Designing a small binder for a bacterial nitroreductase

How can a pair of helices grip a surface that mixes charged side chains, proline rings and exposed backbone? Charges need suitable partners, rings favor close nonpolar contact, and backbone hydrogen bonds demand precise geometry. That is the problem posed by this site on a putative NAD(P)H nitroreductase from Bacillales.

The target sequence is: MTLWNRSGRMADLIMERRSIRQFKSDPISQELLMHLLNVAVWAPTHGVREPWRFILYKDEARRELAHAMLKASTPEERGHYTQSKVDYFMNIPFHIVVVQIEDPRQRQWDEDYAAVCCWIQTFQLAAWEEGLGVVWKTNPFIYHPAFREAVNVQGGEKIVGLLHVGYPEKIPAPRPRTDASQFLTIHEE

The starting minibinder, 86 residues long, is: SEKFKRKRKQAELDSEALKARFEANIKLLEEEIKATKGKNSKESKKKRFNAEGELETTKKSFKVLKEKMKERFKKIEEEEKEDDNN

Predicted structure:
């Protein structure tokens, strides 16, 4: 018998979680969402700097977010896809713009970026445990000044991701992982 | 004091690293804009549009972070003066 032969609930949760791109429109209680946000702030952050802020879009405000994304699209893209993009955002109950407050020192910036990424992953895992799916978007529009301005993100701040949050309509099949030994170098002597 | 000499040296290194990082990123974005200039494919137009937007954002952030670095230098000087008076 090995020490790790107990139930691997956390391991299963981690390996089973999927990025969800198709969502049910079922509402998410604000109490559940606030719980998940409060769990996620326990992500490690060096010096307890908490170098993050979050901008939540729900209800009718989701329409404003969709238009913010469209402002950061080419005119051709706006002409072809405006209504379908708005519908996509309006059919997902919650969106979160995740922001890093940038430190001008490289080491602090790197540590702070890592902390925000840990927050996002912790949020995704906590959400999955409650039956909620998340996708973490890093498309070029989050870097575009038209989007940033529309969501009130200033110079010296980085949008680390846009999260779409909702109950999964479709859970995609897993994609294989390379065995971890392929990335491992061991020093023993 | 030696404490503040080390703080100033680290701030100088941080300032140089900030400059190097942003200037390298700006250069890469300017090169992509130049390489796609005059090309009319949907892909090239989108690459140029995205690069132009990111370039503006990068320049704005660089400006803000340079000011934050200047404030760090001022704070180190103020702390040294206060420490010298004690």
């Amino acid at each position: 018998m090995t020490l790790w032969n107990r139930s691997g609930r956390m391991a299963d949760l981690i390996m089973e979680r999927r990025s969800i791109r198709q969502f049910k429109s079922d509402p998410i209680s604000q109490e559940l969402l606030m719980h998940l946000l409060n769990v996620a702030v326990w992500a490690p952050t060096h010096g307890v700097r908490e170098p993050w802020r979050f901008i939540l879009y729900k209800d009718e405000a989701r329409r404003e977010l969709a238009h913010a994304m469209l402002k950061a699209s080419t005119p051709e893209e706006r002409g072809h896809y405006t209504q379908s993009k708005v519908d996509y955002f309006m059919n997902i109950p919650f969106h979160i713009v995740v922001v890093q407050i940038e430190d001008p020192r490289q080491r602090q910036w790197d540590e702070d970026y890592a902390a925000v990424c840990c927050w996002i992953q912790t949020f995704q895992l906590a959400a999955w445990e409650e039956g909620l799916g998340v996708v973490w978007k890093t498309n070029p529009f989050i870097y575009h000044p038209a989007f940033r301005e529309a969501v009130n993100v200033q110079g010296g701040e980085k949008i680390v991701g846009l999260l779409h949050v909702g109950y999964p309509e479709k859970i995609p099949a897993p994609r294989p992982r390379t065995d971890a030994s392929q990335f491992l170098t061991i020093h023993e002597e | 004091s030696e404490k503040f000499k080390r703080k100033r040296k680290q701030a100088e290194l941080d300032s140089e690293a900030l400059k190097a990082r942003f200037e390298a990123n700006i250069k890469l974005l300017e090169e992509e804009i130049k390489a796609t200039k005059g090309k009319n494919s949907k892909e090239s137009k989108k690459k140029r549009f995205n690069a132009e937007g990111e370039l503006e954002t990068t320049k704005k952030s660089f400006k803000v972070l340079k000011e934050k670095m200047k404030e760090r230098f001022k704070k180190i000087e103020e702390e040294e003066k206060e420490d010298d008076n004690n």

Every structure and outcome here is a computer prediction, and no binding has been measured. Each mutant is compared with the template, the best design so far. Changes always belong to the binder, and target residues are identified as such.

If the binder carried V64W and K68G, would it bind more strongly?

Result: No, binding is predicted to weaken. On the second helix, W64 lies against target G155 and G156, as valine did. Glycine gives up K68's hydrogen bond to the backbone of target E102 and only grazes target P104. Binder S61 also loses its bond to the target G156 backbone. The larger ring apparently cannot offset these losses.

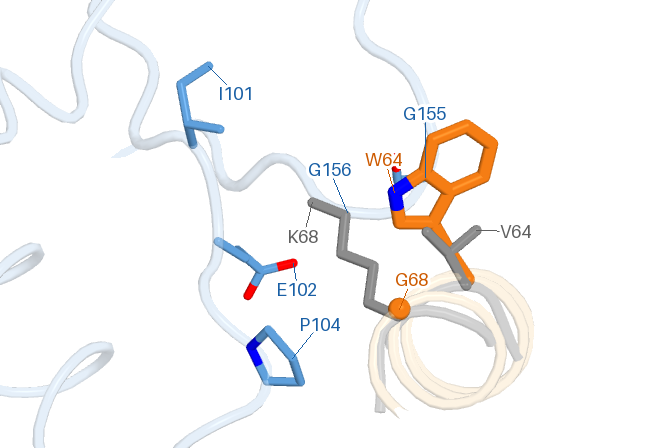
V64W and K68G near target E102, P104, G155 and G156, with old side chains gray, new ones orange and target residues blue. These views use one predicted model apiece and draw its polar contacts as dashes; the description keeps to bonds found in a majority of the models.

Do R21L, K46R and F49I improve recognition of the target?

Result: No, predicted recognition worsens sharply. In the template, R21 on the first helix hydrogen-bonds to target Q106, K46 pairs with target E77, and F49 nestles among target A72, S73, T74 and H144. The mutant cannot be placed reliably, so its contacts offer no explanation.

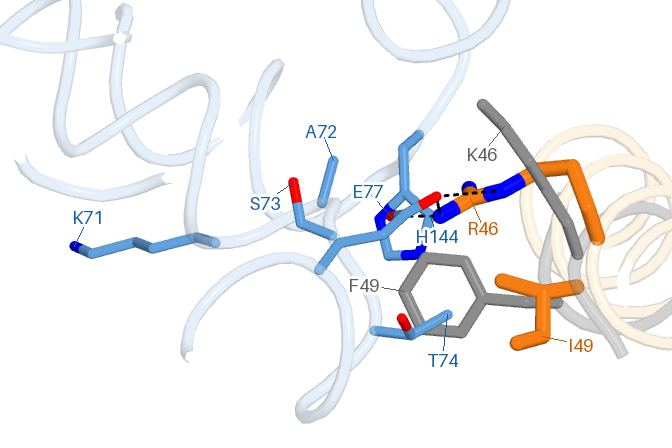
F49I and K46R beside target A72, S73, T74, E77 and H144.

With L18M, R21I and V64S, would you expect a stronger or weaker binder?

Result: Weaker, by prediction. The changes replace side chains that meet target P104, Q106 and the G155–G156 loop, respectively. Isoleucine cannot make arginine's hydrogen bond, and serine offers less nonpolar surface than valine, but the mutant's position is too uncertain to confirm either cost.

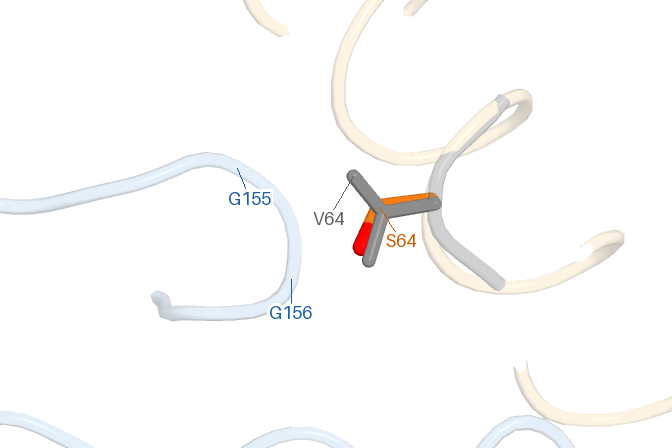
V64S beside target G155 and G156.

Would D14E, R21S and M69I strengthen binding?

Result: No, computed binding weakens. In the template, D14 rests against target R105 and M69 against target P104, while R21 reaches target Q106 and W109. No dependable arrangement emerges for the mutant, leaving the cause open.

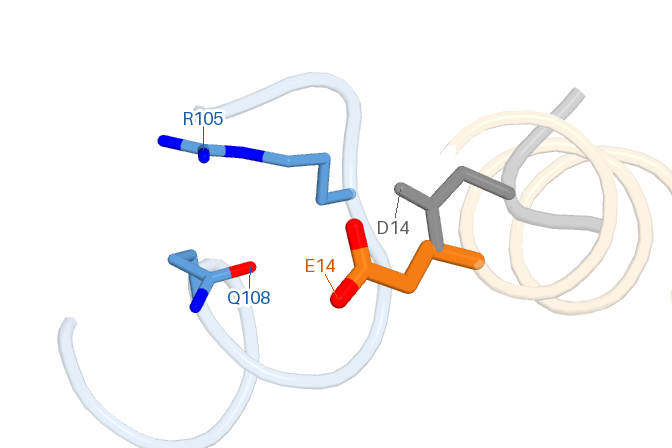
D14E near target R105 and Q108.

Is the target better recognized with D14Y, R21N and R72D?

Result: No, modelled recognition worsens. Y14 adds hydrogen bonds to target R107 and the target Q106 backbone. N21 still bonds to target Q106 but loses contact with target W109. D72 escapes the like charge that R72 faced in target R105, only to meet another in target D103. That repulsion and the shorter reach at 21 may outweigh the gains.

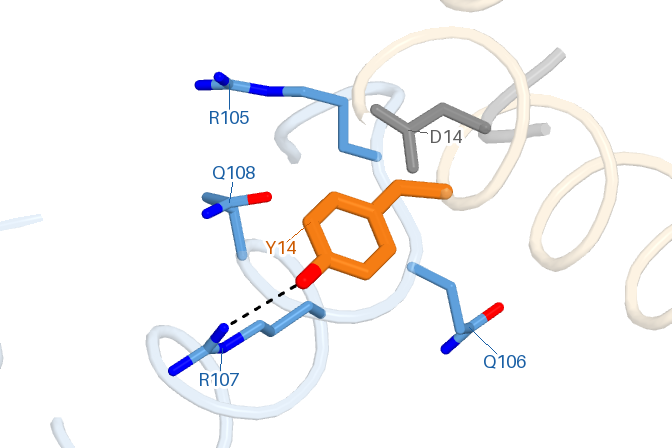
D14Y beside target R105, Q106, R107 and Q108.

Would you call the mutant with K46R, K60E and S61T stronger or weaker?

Result: Stronger, according to the prediction. R46 preserves the salt bridge to target E77, and T61 preserves the hydrogen bond to the target G156 backbone. E60 settles against target G155, whereas lysine had no consistent partner. Adding contact while keeping existing bonds plausibly helps, though no single change can take the credit. This mutant becomes the template.

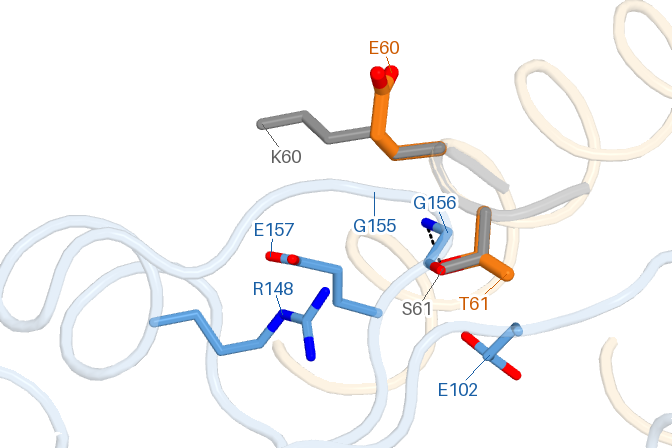
S61T and K60E near target R148, G155 and G156.

If the binder carried K42F, E54Y and L65I, would it hold on more tightly?

Result: No, binding is predicted to weaken greatly. F42 trades a hydrogen bond to target Y81 for contact with target E76 and E77, acids poorly suited to a nonpolar ring. Y54 still meets target Y143, and I65 still meets target E102 and P104. Yet binder T61 loses its bond to target G156, perhaps because the helix sits differently.

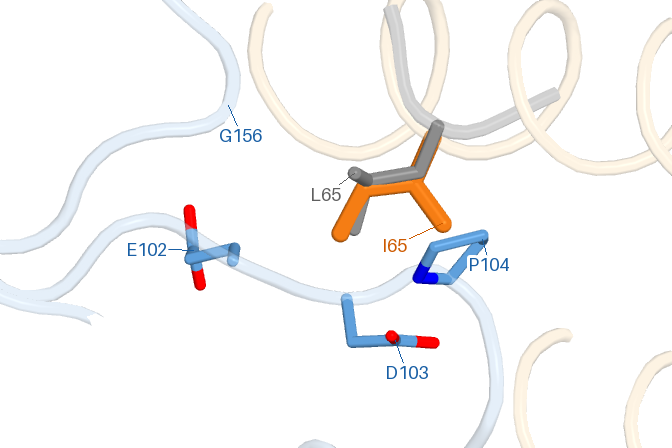
L65I beside target E102, P104 and G156.

Do D14Y, E56M and L65T confer better recognition?

Result: No, computed recognition is much worse. Y14 again bonds to target Q106 and R107, and M56 stays against target P145. The smaller T65 keeps target P104 but no longer reaches target E102. Binder R21 and T61 lose their hydrogen bonds to target Q106 and G156, so the new bonds seem a poor exchange.

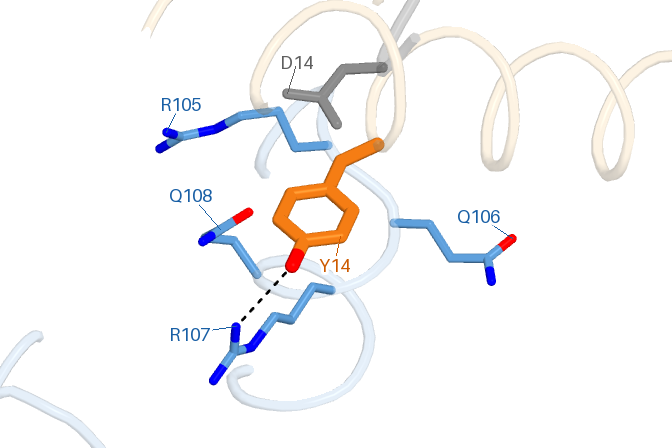
D14Y among target R105, Q106 and R107.

If N25K and R72H were made, would the binder be stronger or weaker?

Result: Stronger, in the model. Position 25 has no lasting target contact before or after. H72 keeps the contact with target R105, and binder M69 now joins it, although R21 leaves target W109. Histidine is mostly neutral, so relief of repulsion is a likely contributor, but N25K could act indirectly. Both changes enter the template.

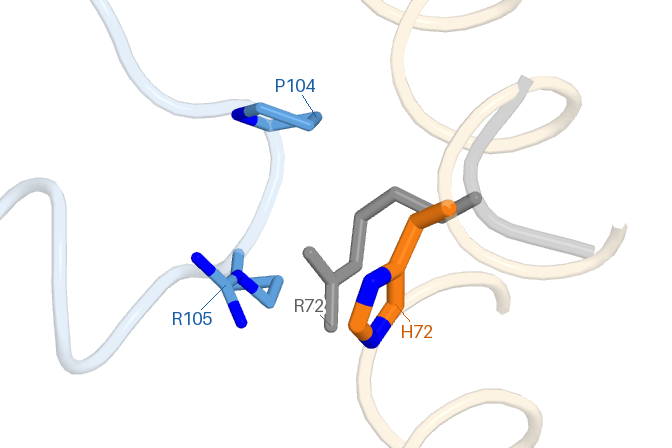
R72H beside target P104 and R105.

Would binding get stronger with L18R, R46K and V64A?

Result: No, it is predicted to become far weaker. R18 keeps leucine's contact with target P104, forms a salt bridge with target E102 and hydrogen-bonds to target Q106. K46 still pairs with target E77. However, A64 loses target G156, and binder T61's bond to that glycine disappears, even as binder K68 gains one. Disturbing the fit along this loop may cost more than the arginine earns.

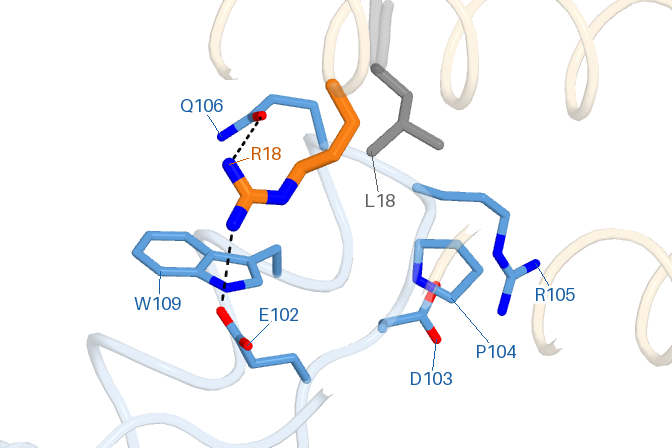
L18R among target E102, P104, Q106 and W109.

Does recognition improve with L18A, E54Q and L65M?

Result: No, predicted recognition falls steeply. A18 only brushes target P104, which leucine covered, while Q54 remains against target Y143. M65 retains leucine's partners and extends to target G156, but binder T61 loses its bond there. Thinner packing and a disturbed loop contact could both contribute.

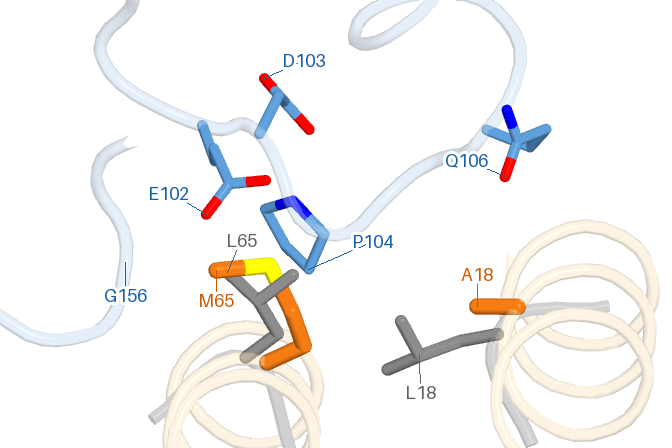
L65M and L18A near target E102, P104 and G156.

Would you expect K45Y, G53T and K68Y to give a stronger or weaker binder?

Result: Much weaker, as modelled. In the template, K45 skims target T74 and E76, G53 lies close to target Y143, H144 and P145, and K68 bonds to the target E102 backbone. Bulkier replacements might crowd the interface, but with no trustworthy placement that remains a guess.

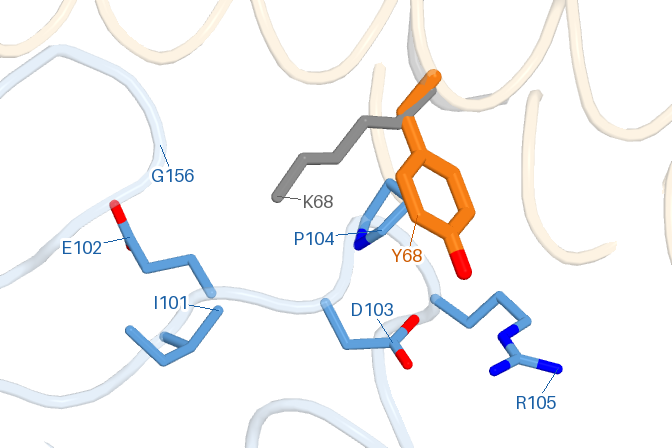
K68Y near target E102, P104 and G156.

If the binder carried E54M and T57E, would its grip tighten?

Result: No, its predicted grip loosens greatly. M54 leaves target Y143 and scarcely meets target P145. E57 gains a salt bridge with target R148, but sacrifices threonine's hydrogen bond to the target Y143 backbone and approaches the negative target E102. The ion pair apparently cannot repay those costs.

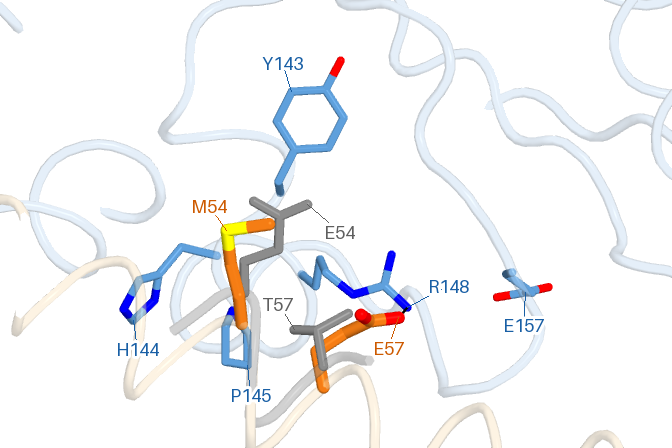
T57E and E54M near target Y143, P145 and R148.

Do A17L, F22A and E78K improve recognition?

Result: Yes, computed recognition improves. On the first helix, L17 reaches target Q106, which alanine did not consistently touch, while binder M69 slips away from target R105. Positions 22 and 78 make no persistent target contact in either form. Leucine's added packing may help, though indirect effects of the other changes cannot be excluded. All three join the template.

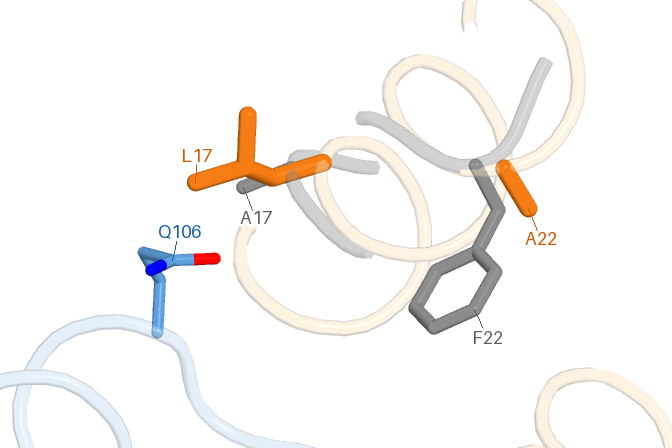
A17L and F22A, shown with target Q106.

With F49R, E60L and L65V, would you call the binder stronger or weaker?

Result: Far weaker, by prediction. The changes remove the aromatic ring beside target H144, the glutamate that now hydrogen-bonds to the target G155 backbone, and the leucine against target E102 and P104. The mutant's placement is too doubtful to show which loss matters.

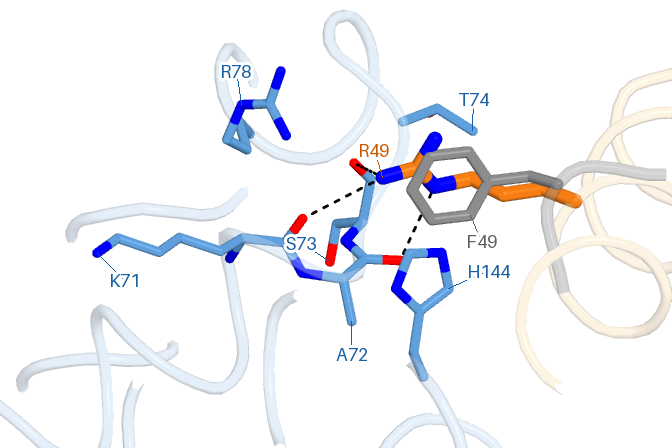
F49R near target A72, S73, T74, R78 and H144.

The best design overall carries A17L, F22A, N25K, K46R, K60E, S61T, R72H and E78K. It is predicted to bind far better than the start, with a confidently modelled interface.

Its sequence is: SEKFKRKRKQAELDSELLKARAEAKIKLLEEEIKATKGKNSKESKRKRFNAEGELETTKETFKVLKEKMKEHFKKIEKEEKEDDNN

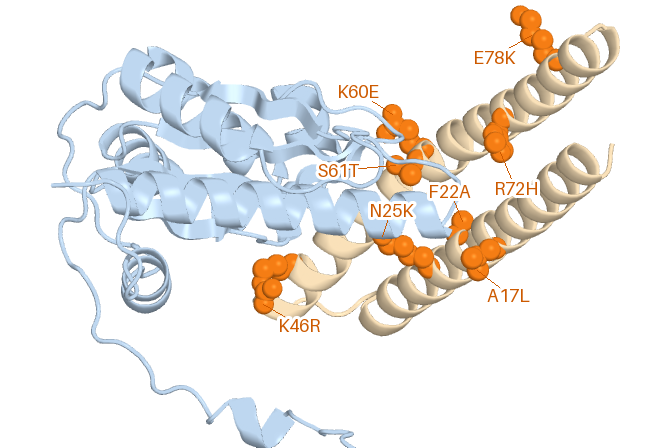
The final complex, with the target pale blue, the binder pale orange and side chains that differ from the start as orange spheres.

What, then, does this target want? The predictions favor hydrogen bonds to its backbone, from binder T57 to target Y143, E60 to target G155, T61 to target G156 and K68 to target E102. Nonpolar side chains fill in around them, with V64 on the glycine loop, L65 and M69 on target P104, and aromatic F49 beside target H144. Binder L17 and the long, polar R21 engage target Q106. Positive K45 and R46 suit target E76 and E77, while the mostly neutral H72 suits target R105.

The predictions discourage placing like charges together, or gaining new contacts at the expense of the backbone bonds. Every mutant that replaces L18, R21, F49, E54, V64, L65 or K68 fares worse in the model, although each carries other changes too, so keeping these residues is prudent rather than proven necessary.